# Substitutions in a nanobody directed at a four-helix bundle protein

The target was a four-helix bundle protein from Acidobacteriota. Its site comprised two helical stretches and their adjoining loops, where charged and polar side chains lay among aliphatic ones.

Target sequence: MAGKDMQDFRNLQVWQKAHELVLVVYDLTQDFPKEELFGLRHSLRRTCVDIPAYIAEGSGKASDSEFSRCIGSALGLANRLEYFVLLAFDLKLLSEPSNTKLSQSIVELKKRLNAFNRSLRT

Starting nanobody (VHH) sequence: EVQLVESGGGLVQPGGSLTLSCAASGFTISDFGLAWYRQAPGKKRELVAYIRRHGLTLYMKSVKGRFTISRDNAKNSVYLQMNSLRAEDTAVYYCAAFYNNTNKDYWGQGTLVTVSS

Predicted starting complex, target first:
């Protein structure tokens, strides 16, 4: 049932961490100037939202192999997000504390995604 | 003149507590994110805690659960409550303000915290 599938991914720690990262990205990008609404702010938010979305999509797949492919997509997006955070900081759109927290959170999420992906391939 | 002035540092025993204060003058903190950083001798400065203008807080892993950052816009001040202090918390602590979460920043002169038996 659709509600139970949603609850199943909600029990995954890797999804919970990805979801938390999305909330932080939205909060830390809310003060970006108007000219970035359709630029870097959009890129950051769009990229980060799809990370937990791929984890949720993968949890509904029939096999661990298909789940693993979705986790690989989430990992690719985490790397892309890391670049966009670096760019936002270099363009002076993020403060030093925000850059530090986002960068550390993304690295931690990548580690959890890799570990989870390994568990699917055993 | 824009100033951030830290106070409340001192000598404390392991397991003890201190409250650091930072008073801003020459600007109002309402549009600023406020941070505490620390620098131990021979080490790079590191972020300790950050509070956004809307009140959301961020903590580094090593202090989470032990330290609490807070702000009082009416008193133009930011605070760091430090509990369960450890020798590794010994450092000069700096207050910093970041305009609207950007790299436009102000810094204080620092206050020394020594955690020793």
């Amino acid at each position: 049932m659709a509600g139970k599938d949603m609850q199943d991914f909600r029990n995954l720690q890797v999804w919970q961490k990805a979801h938390e990262l999305v909330l932080v990205v939205y909060d830390l990008t809310q003060d970006f100037p108007k000219e970035e609404l359709f630029g870097l702010r959009h890129s950051l938010r769009r990229t980060c939202v799809d990370i937990p979305a791929y984890i949720a999509e993968g949890s509904g797949k029939a096999s661990d192999s298909e789940f693993s492919r979705c986790i690989g997509s989430a990992l690719g997006l985490a790397n892309r997000l890391e670049y966009f955070v670096l760019l936002a900081f270099d363009l002076k759109l993020l403060s030093e504390p925000s850059n530090t927290k986002l960068s550390q959170s993304i690295v931690e999420l990548k580690k959890r995604l890799n570990a989870f992906n390994r568990s699917l391939r055993t | 003149e824009v100033q951030l002035v830290e106070s409340g540092g001192g000598l404390v025993q392991p397991g003890g507590s201190l409250t650091l204060s930072c008073a801003a003058s020459g600007f109002t903190i309402s549009d600023f994110g406020l941070a505490w950083y620390r620098q131990a001798p021979g080490k790079k400065r590191e972020l300790v805690a950050y509070i956004r203008r809307h009140g959301l807080t961020l903590y580094m892993k090593s202090v989470k659960g032990r330290f609490t950052i807070s702000r009082d816009n009416a008193k133009n001040s930011v605070y760091l409550q430090m509990n369960s202090l450890r020798a590794e918390d010994t450092a000069v602590y700096y207050c910093a303000a970041f305009y609207n979460n950007t790299n436009k920043d102000y810094w204080g002169q620092g206050t020394l915290v020594t955690v020793s038996s």

Residues are numbered sequentially along each chain, without an antibody numbering scheme. All structures and changes in binding were computed predictions, unconfirmed by measurement. Each step was made from the best design so far and compared with it.

## Step 1: Thr102Ser + Asn103Pro

For the Thr102Ser + Asn103Pro variant, predicted affinity declined. In the binder's CDR3, Thr102 had only grazed the target, while Asn103 had rested against target Phe89 and Lys92 and hydrogen-bonded to the Glu96 backbone. The variant could not be placed reliably, leaving the cause unclear, and neither substitution was kept.

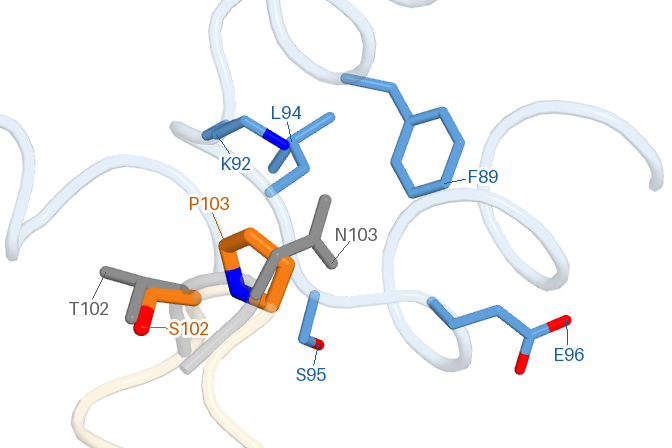
Thr102Ser + Asn103Pro, with old side chains in gray, new ones in orange, and target Phe89, Lys92, Leu94, Ser95 and Glu96 in blue. Only one of the repeated predictions is pictured each time, with dashes for its possible hydrogen bonds; only those that persist from model to model count as bonds in the text.

## Step 2: Arg52Thr

After Arg52Thr, the binder was predicted to bind far more tightly. In CDR2, Arg52 had formed salt bridges with target Asp27 and Asp31 and touched Leu28. Threonine gave these up but lay against Asp27 and hydrogen-bonded to it, while binder His54 gained hydrogen bonds to target Gln30 and Asp31. The shorter side chain may have let the loop settle more favorably against this polar patch. Arg52Thr was carried forward.

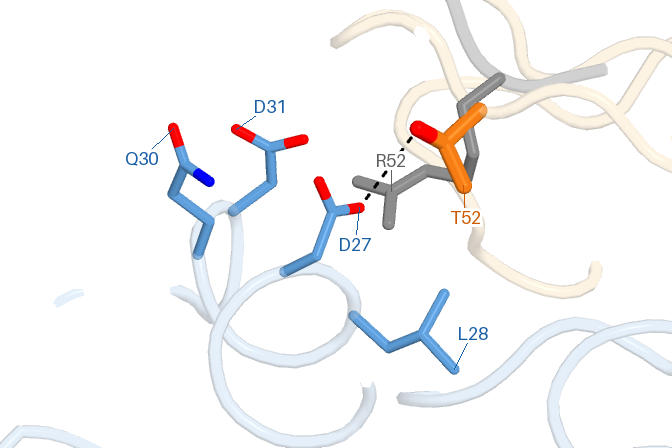
Arg52Thr beside target Asp27, Leu28, Gln30 and Asp31.

## Step 3: Leu56Met + Phe98Arg

Leu56Met + Phe98Arg was predicted to make the binder far less potent at binding. Leu56 in CDR2 had contacted target Val24 and Asp27, and Phe98 in CDR3 had covered target Ser95 and Pro97. No dependable complex emerged. A charged arginine may have suited the proline surface poorly, although its effect was not isolated. The pair was discarded.

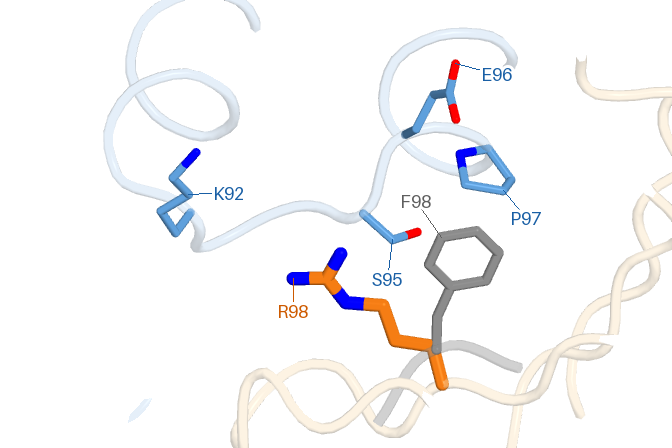
Phe98Arg with target Lys92, Ser95, Glu96 and Pro97.

## Step 4: Asn100Asp

The Asn100Asp variant showed reduced predicted binding and was set aside. Asn100 in CDR3 had scarcely reached target Asp31, whereas aspartate hydrogen-bonded to target Ser95 and Ser98. The salt bridge from binder Arg45 to target Glu96 disappeared. The new bonds may not have repaid the cost of stripping water from a carboxylate at an already acidic site.

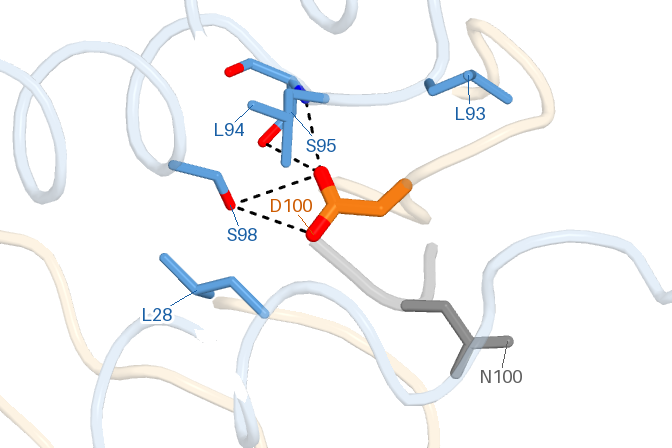
Asn100Asp near target Leu28, Ser95 and Ser98, with the old binder superposed on the new pose.

## Step 5: Arg53Lys + Phe98Met

On evaluation, Arg53Lys + Phe98Met was predicted to bind far more weakly and was rejected. Lys53 in CDR2 preserved the salt bridge to target Asp31, and Met98 still lay against target Ser95 and Pro97. Among changes elsewhere, binder His54 lost its hydrogen bond to target Asp31. Flexible methionine may have been a poor replacement for a flat ring, but the contacts did not explain so large a decline.

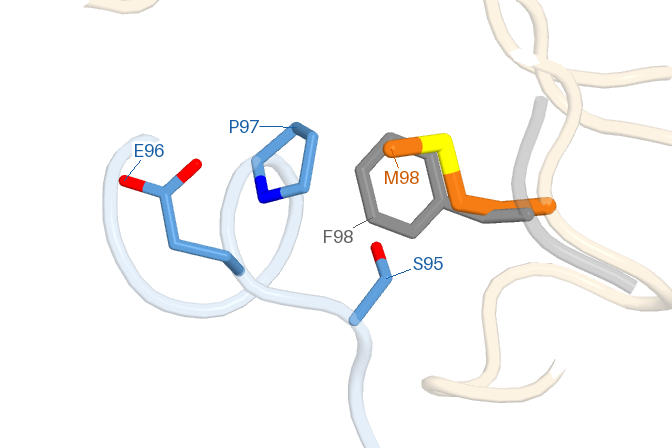
Phe98Met with target Ser95, Glu96 and Pro97.

## Step 6: Leu34Met

Leu34Met was computed to be roughly neutral for binding and was not adopted. Neither side chain at this CDR1 position made a persistent target contact. The salt bridge between framework Arg45 and target Glu96 was lost here too, suggesting that it contributed little.

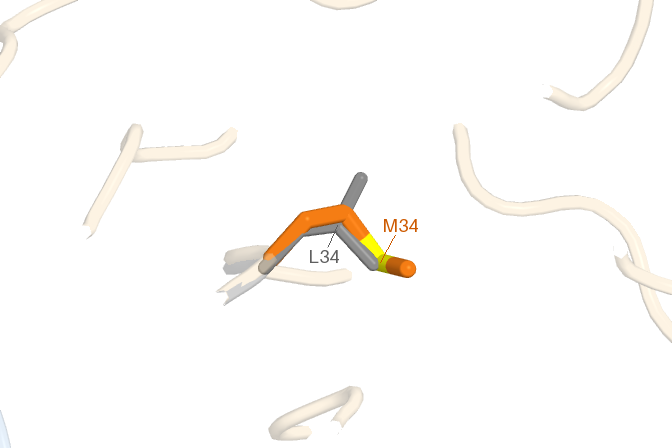
Leu34Met, with no target residue near enough to be drawn.

## Step 7: Thr52Tyr + His54Tyr

For the Thr52Tyr + His54Tyr variant, predicted affinity fell sharply. Binder Thr52 had hydrogen-bonded to target Asp27, and binder His54 to target Gln30 and Asp31. The variant's position on the target was uncertain. Two bulky rings may have crowded this part of CDR2, and neither was retained.

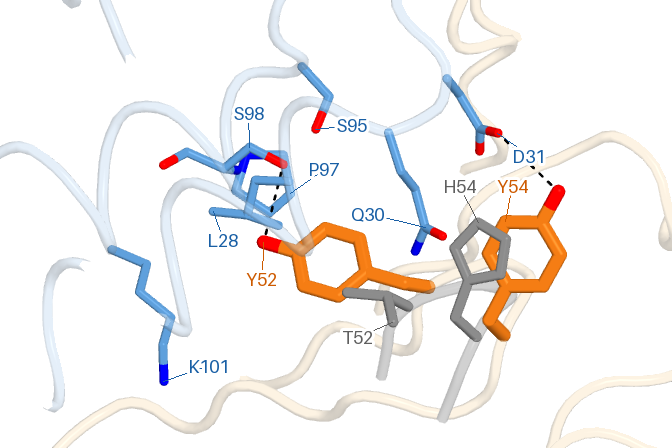
Thr52Tyr + His54Tyr among target residues including Leu28, Gln30 and Asp31.

## Step 8: Phe98Asn + Asn101Leu

After Phe98Asn + Asn101Leu, the binder was expected to bind much more loosely. In CDR3, Phe98 had covered target Ser95 and Pro97, while the Asn101 backbone had hydrogen-bonded to that serine. No convincing bound arrangement was found. Loss of the aromatic surface was a plausible cause, though leucine could also have disturbed the loop. Both were dropped.

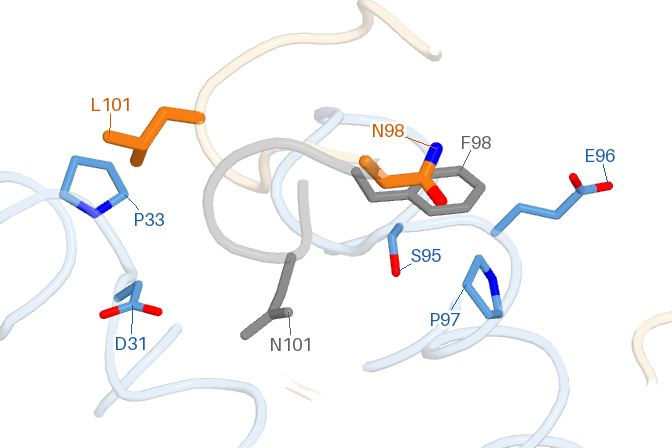
Phe98Asn + Asn101Leu overlaid on the earlier pose, near target Asp31, Pro33, Ser95 and Pro97.

## Step 9: His54Ser + Asn101Gly

His54Ser + Asn101Gly was predicted to make the binder more potent at binding. Binder position 54 exchanged its hydrogen bonds to target Gln30 and Asp31 for one to Asp27, and the backbone at binder position 101 switched from target Ser95 to Leu93. The binder shifted, with its Tyr50 now hydrogen-bonding to target Ser98 and its Thr52 touching target Leu28. Smaller side chains and glycine's flexibility may have permitted this reseating. Both substitutions were carried forward, their separate contributions unknown.

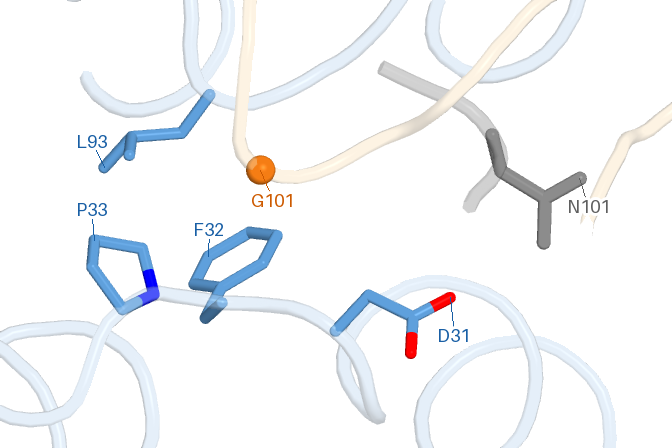
Asn101Gly near target Asp31, Phe32, Pro33 and Leu93, with the old binder superposed on the new pose.

## Step 10: Tyr50His + Arg53Tyr

The Tyr50His + Arg53Tyr variant showed greatly reduced predicted binding and was discarded. In CDR2, Tyr50 had engaged target Pro97 and Ser98, and Arg53 had paired with target Asp31. The new contacts could not be assigned with confidence. Histidine's shorter reach and the loss of the positive charge could each have mattered.

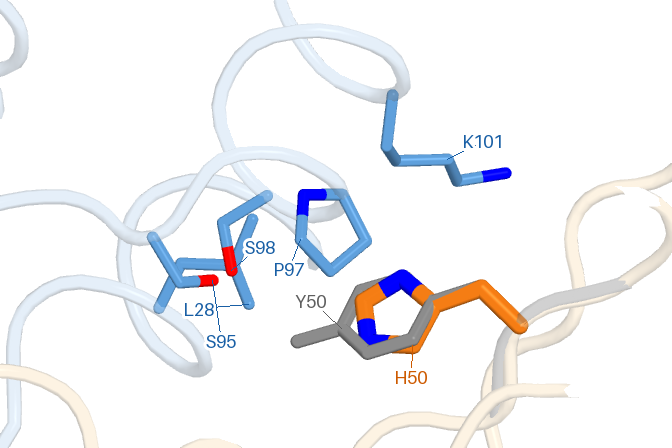
Tyr50His overlaid on the earlier pose, near target Leu28, Pro97 and Ser98.

## Step 11: Phe98Tyr + Thr102Glu

When evaluated, Phe98Tyr + Thr102Glu was predicted to bind more weakly than the best design so far. Binder Tyr98 kept the contacts with target Ser95 and Pro97, and binder Glu102, like threonine, only brushed target Lys92. These unchanged contacts did not explain the decline. Neither substitution was kept.

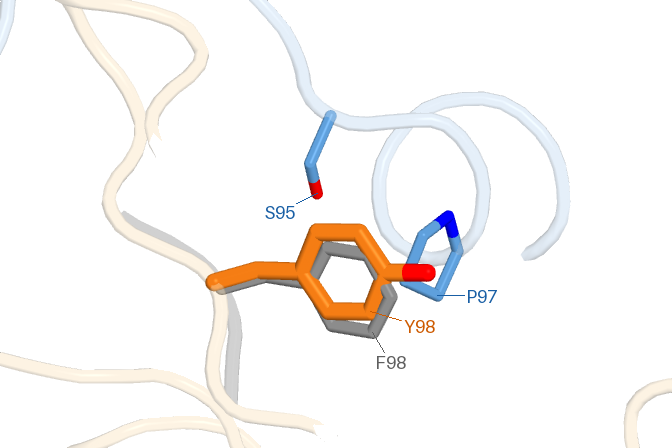
Phe98Tyr beside target Ser95 and Pro97.

## Step 12: Tyr50Glu + Thr52Arg

Tyr50Glu + Thr52Arg was computed to be strongly destabilizing for binding and was rejected. It removed the binder ring that had met target Pro97 and Ser98, and restored a long arginine where threonine had fitted against target Asp27 and Leu28. No trustworthy pose resulted, so lost packing and crowding both remained possible explanations.

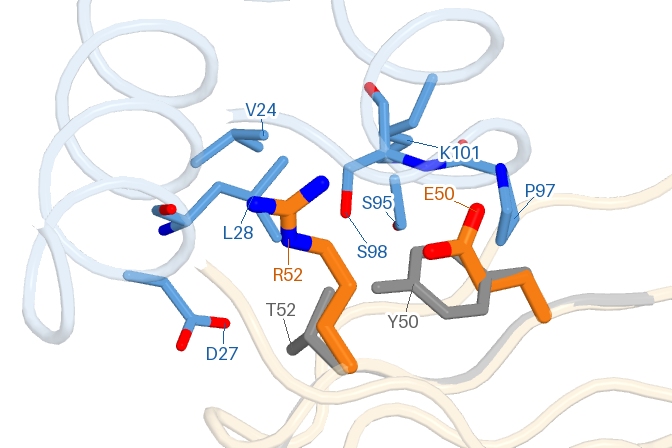
Tyr50Glu + Thr52Arg overlaid on the earlier pose, near target Asp27, Leu28, Pro97 and Ser98.

## Step 13: Leu56Phe + Leu58Tyr

For the Leu56Phe + Leu58Tyr variant, predicted affinity improved greatly. In CDR2, Leu56 had touched only target Val24, whereas phenylalanine also reached Glu20 and Leu23. Binder Tyr58 kept leucine's contacts with target Thr100 and Lys101 and added Gln104. Nearby, binder Arg53 gained a hydrogen bond to target Gln30, and the binder's Ser54 backbone gained one to target Asp27. The larger rings probably covered the two helical surfaces more fully. They were carried forward together.

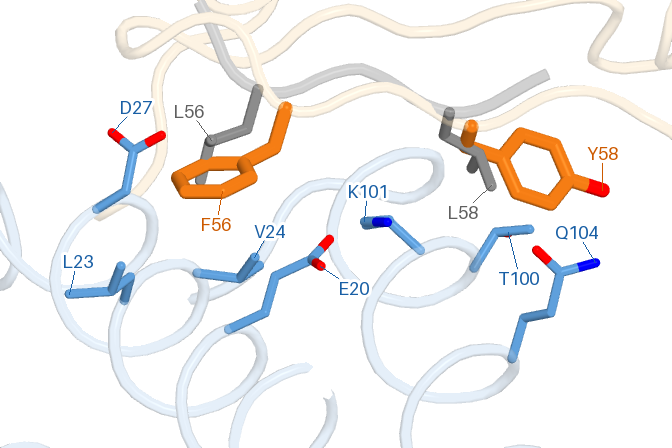
Leu56Phe + Leu58Tyr with target Glu20, Leu23, Val24, Thr100, Lys101 and Gln104.

## Step 14: Thr57Trp + Asn100Thr

After Thr57Trp + Asn100Thr, the binder was expected to bind more loosely. Position 57 in CDR2 kept its backbone hydrogen bond to target Lys101. Binder Asn100 had by now settled against target Leu94, hydrogen-bonding to the Leu28 and Ser95 backbones and the Ser95 and Ser98 side chains. Threonine instead engaged target Asp31. Losing that network may have caused the decline, although tryptophan could have contributed. The pair was dropped.

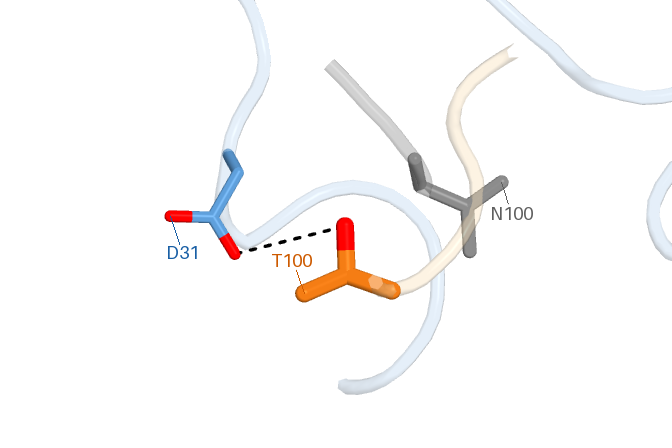
Asn100Thr near target Asp31, with the old binder superposed on the new pose.

## Step 15: Asn100Arg

Asn100Arg was predicted to leave the binder far less potent at binding and was not kept. Arginine lost the asparagine's hydrogen bonds and merely leaned on target Asp31. The binder moved, separating its Tyr50 from target Ser98 and its Thr52 from target Leu28. Arginine was probably too long for the polar niche that asparagine had occupied.

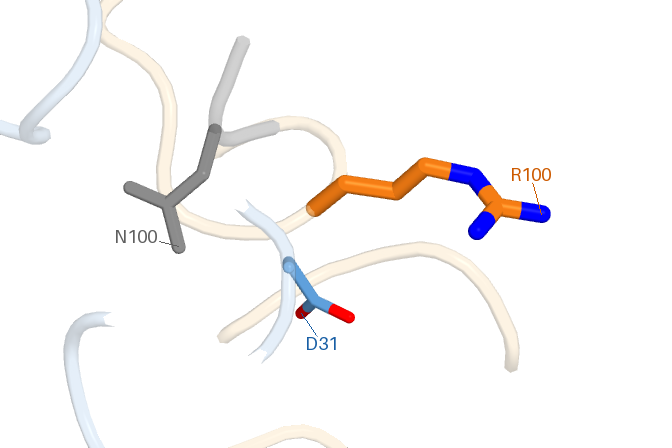
Asn100Arg near target Asp31, with the old binder overlaid on the new pose.

## Step 16: Arg53Lys + Asp105Ile

The Arg53Lys + Asp105Ile variant showed essentially unchanged predicted binding and was not adopted. Lysine reproduced arginine's hydrogen bond to target Gln30 and salt bridge to Asp31, while CDR3 position 105 had no lasting target contact in either form. This tolerance suggested that Phe98Met had been the costlier substitution in step 5, although the background differed.

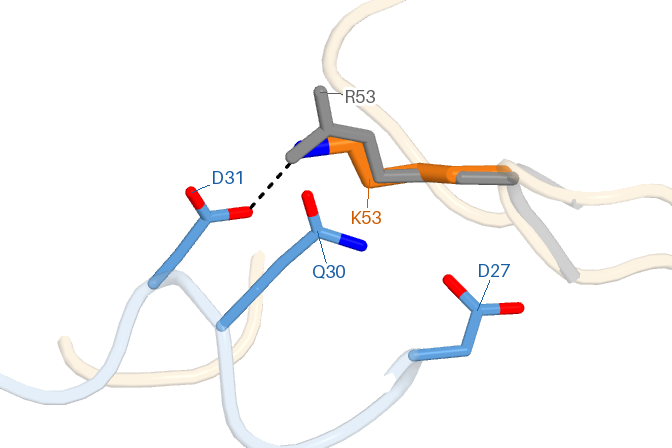
Arg53Lys with target Asp27, Gln30 and Asp31.

## Step 17: Tyr50Lys + Tyr58Thr

On evaluation, Tyr50Lys + Tyr58Thr was predicted to bind far more weakly and was discarded. Binder Tyr50 had covered target Pro97 and Ser98, and binder Tyr58 had lain along target Thr100, Lys101 and Gln104. The variant had no well-defined placement, plausibly because both rings facing this helix were gone.

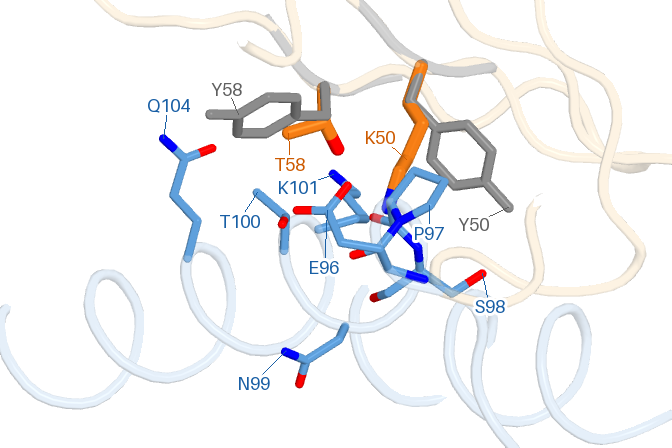
Tyr50Lys + Tyr58Thr overlaid on the earlier pose, near target Pro97, Ser98, Thr100, Lys101 and Gln104.

## Step 18: Asn103Pro

Asn103Pro was computed to be about neutral for binding and was not retained. Proline preserved the CDR3 contact with target Lys92, although binder Asn100 lost its hydrogen bond to the target's Leu28 backbone. The decline in step 1 may therefore have reflected Thr102Ser, or the different contacts that binder Asn103 made in the starting design.

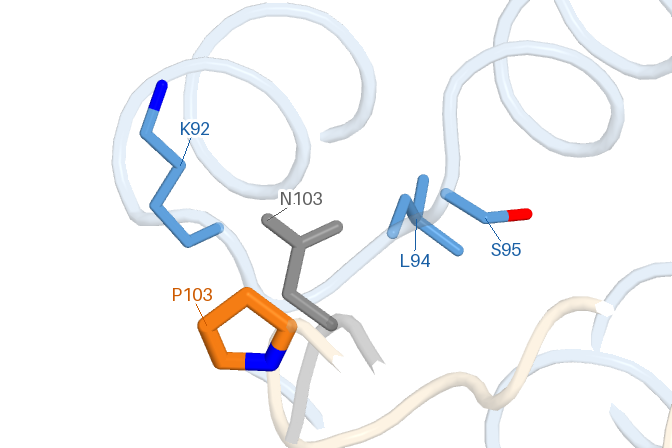
Asn103Pro beside target Lys92, Leu94 and Ser95.

## Step 19: Asp31Asn + Ser54Arg

For the Asp31Asn + Ser54Arg variant, predicted affinity held roughly steady. The binder's residue 31, in CDR1, only skimmed the target's own Asp31 before and after. Binder Arg54 lost serine's side-chain hydrogen bond to target Asp27 but kept the backbone bond and the packing, suggesting that the hydroxyl was dispensable. The pair was not adopted.

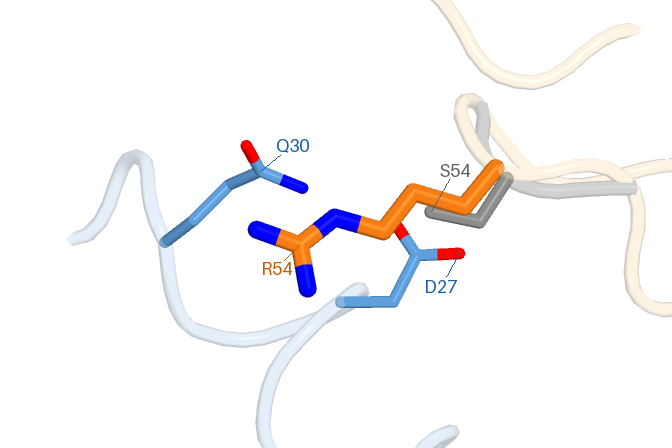
Ser54Arg beside target Asp27 and Gln30.

## Final design: Arg52Thr + His54Ser + Leu56Phe + Leu58Tyr + Asn101Gly

The best design overall was that of step 13, which incorporated the substitutions from steps 2 and 9. It was predicted to bind far better than the starting nanobody, and its interface was modelled with confidence.

Final sequence: EVQLVESGGGLVQPGGSLTLSCAASGFTISDFGLAWYRQAPGKKRELVAYITRSGFTYYMKSVKGRFTISRDNAKNSVYLQMNSLRAEDTAVYYCAAFYNGTNKDYWGQGTLVTVSS

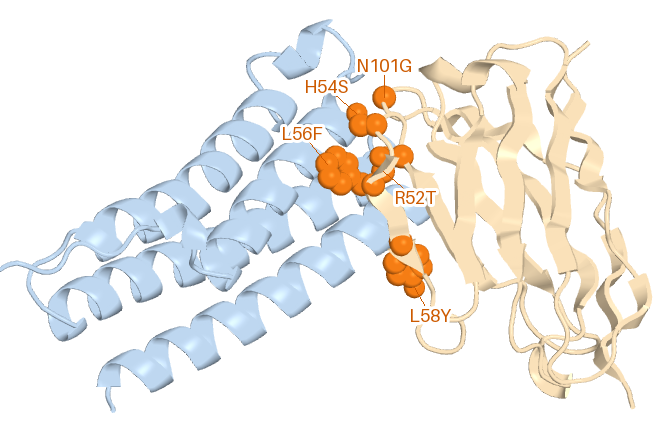
The final complex, with the target in pale blue, the binder in pale orange, and side chains that differ from the start as orange spheres.

## What the predictions favored at this site

The predictions favored an interface carried mainly by CDR2 and CDR3, with aromatic side chains over the helices. Binder Phe56 covered target Glu20, Leu23 and Val24, and binder Tyr58 covered target Thr100, Lys101 and Gln104, a benefit seen only as a pair. Binder Tyr50 and Phe98 both met target Pro97. Every variant replacing either fared worse, though each also carried a second substitution. From the framework, Tyr37 hydrogen-bonded to target Glu96, and Leu47 contacted target Pro97 and Thr100.

Opposite target Asp27, Gln30 and Asp31, the favored binder had a small polar threonine at 52 and a positive residue at 53, where lysine appeared to serve as well as arginine. Position 54 accepted serine or arginine, both bonding through the backbone. In CDR3, the predictions favored a compact, neutral asparagine at 100, able to donate and accept hydrogen bonds around target Ser95 and Ser98. Glycine at 101, introduced together with Ser54, bonded to the backbone of target Leu93.

Substitutions at binder positions 31, 34 and 105, and proline alone at 103, made little predicted difference. The predictions argued against bulky residues at 52, against aspartate, arginine and probably threonine at 100, and against replacing the aromatic side chains at 50, 58 and 98.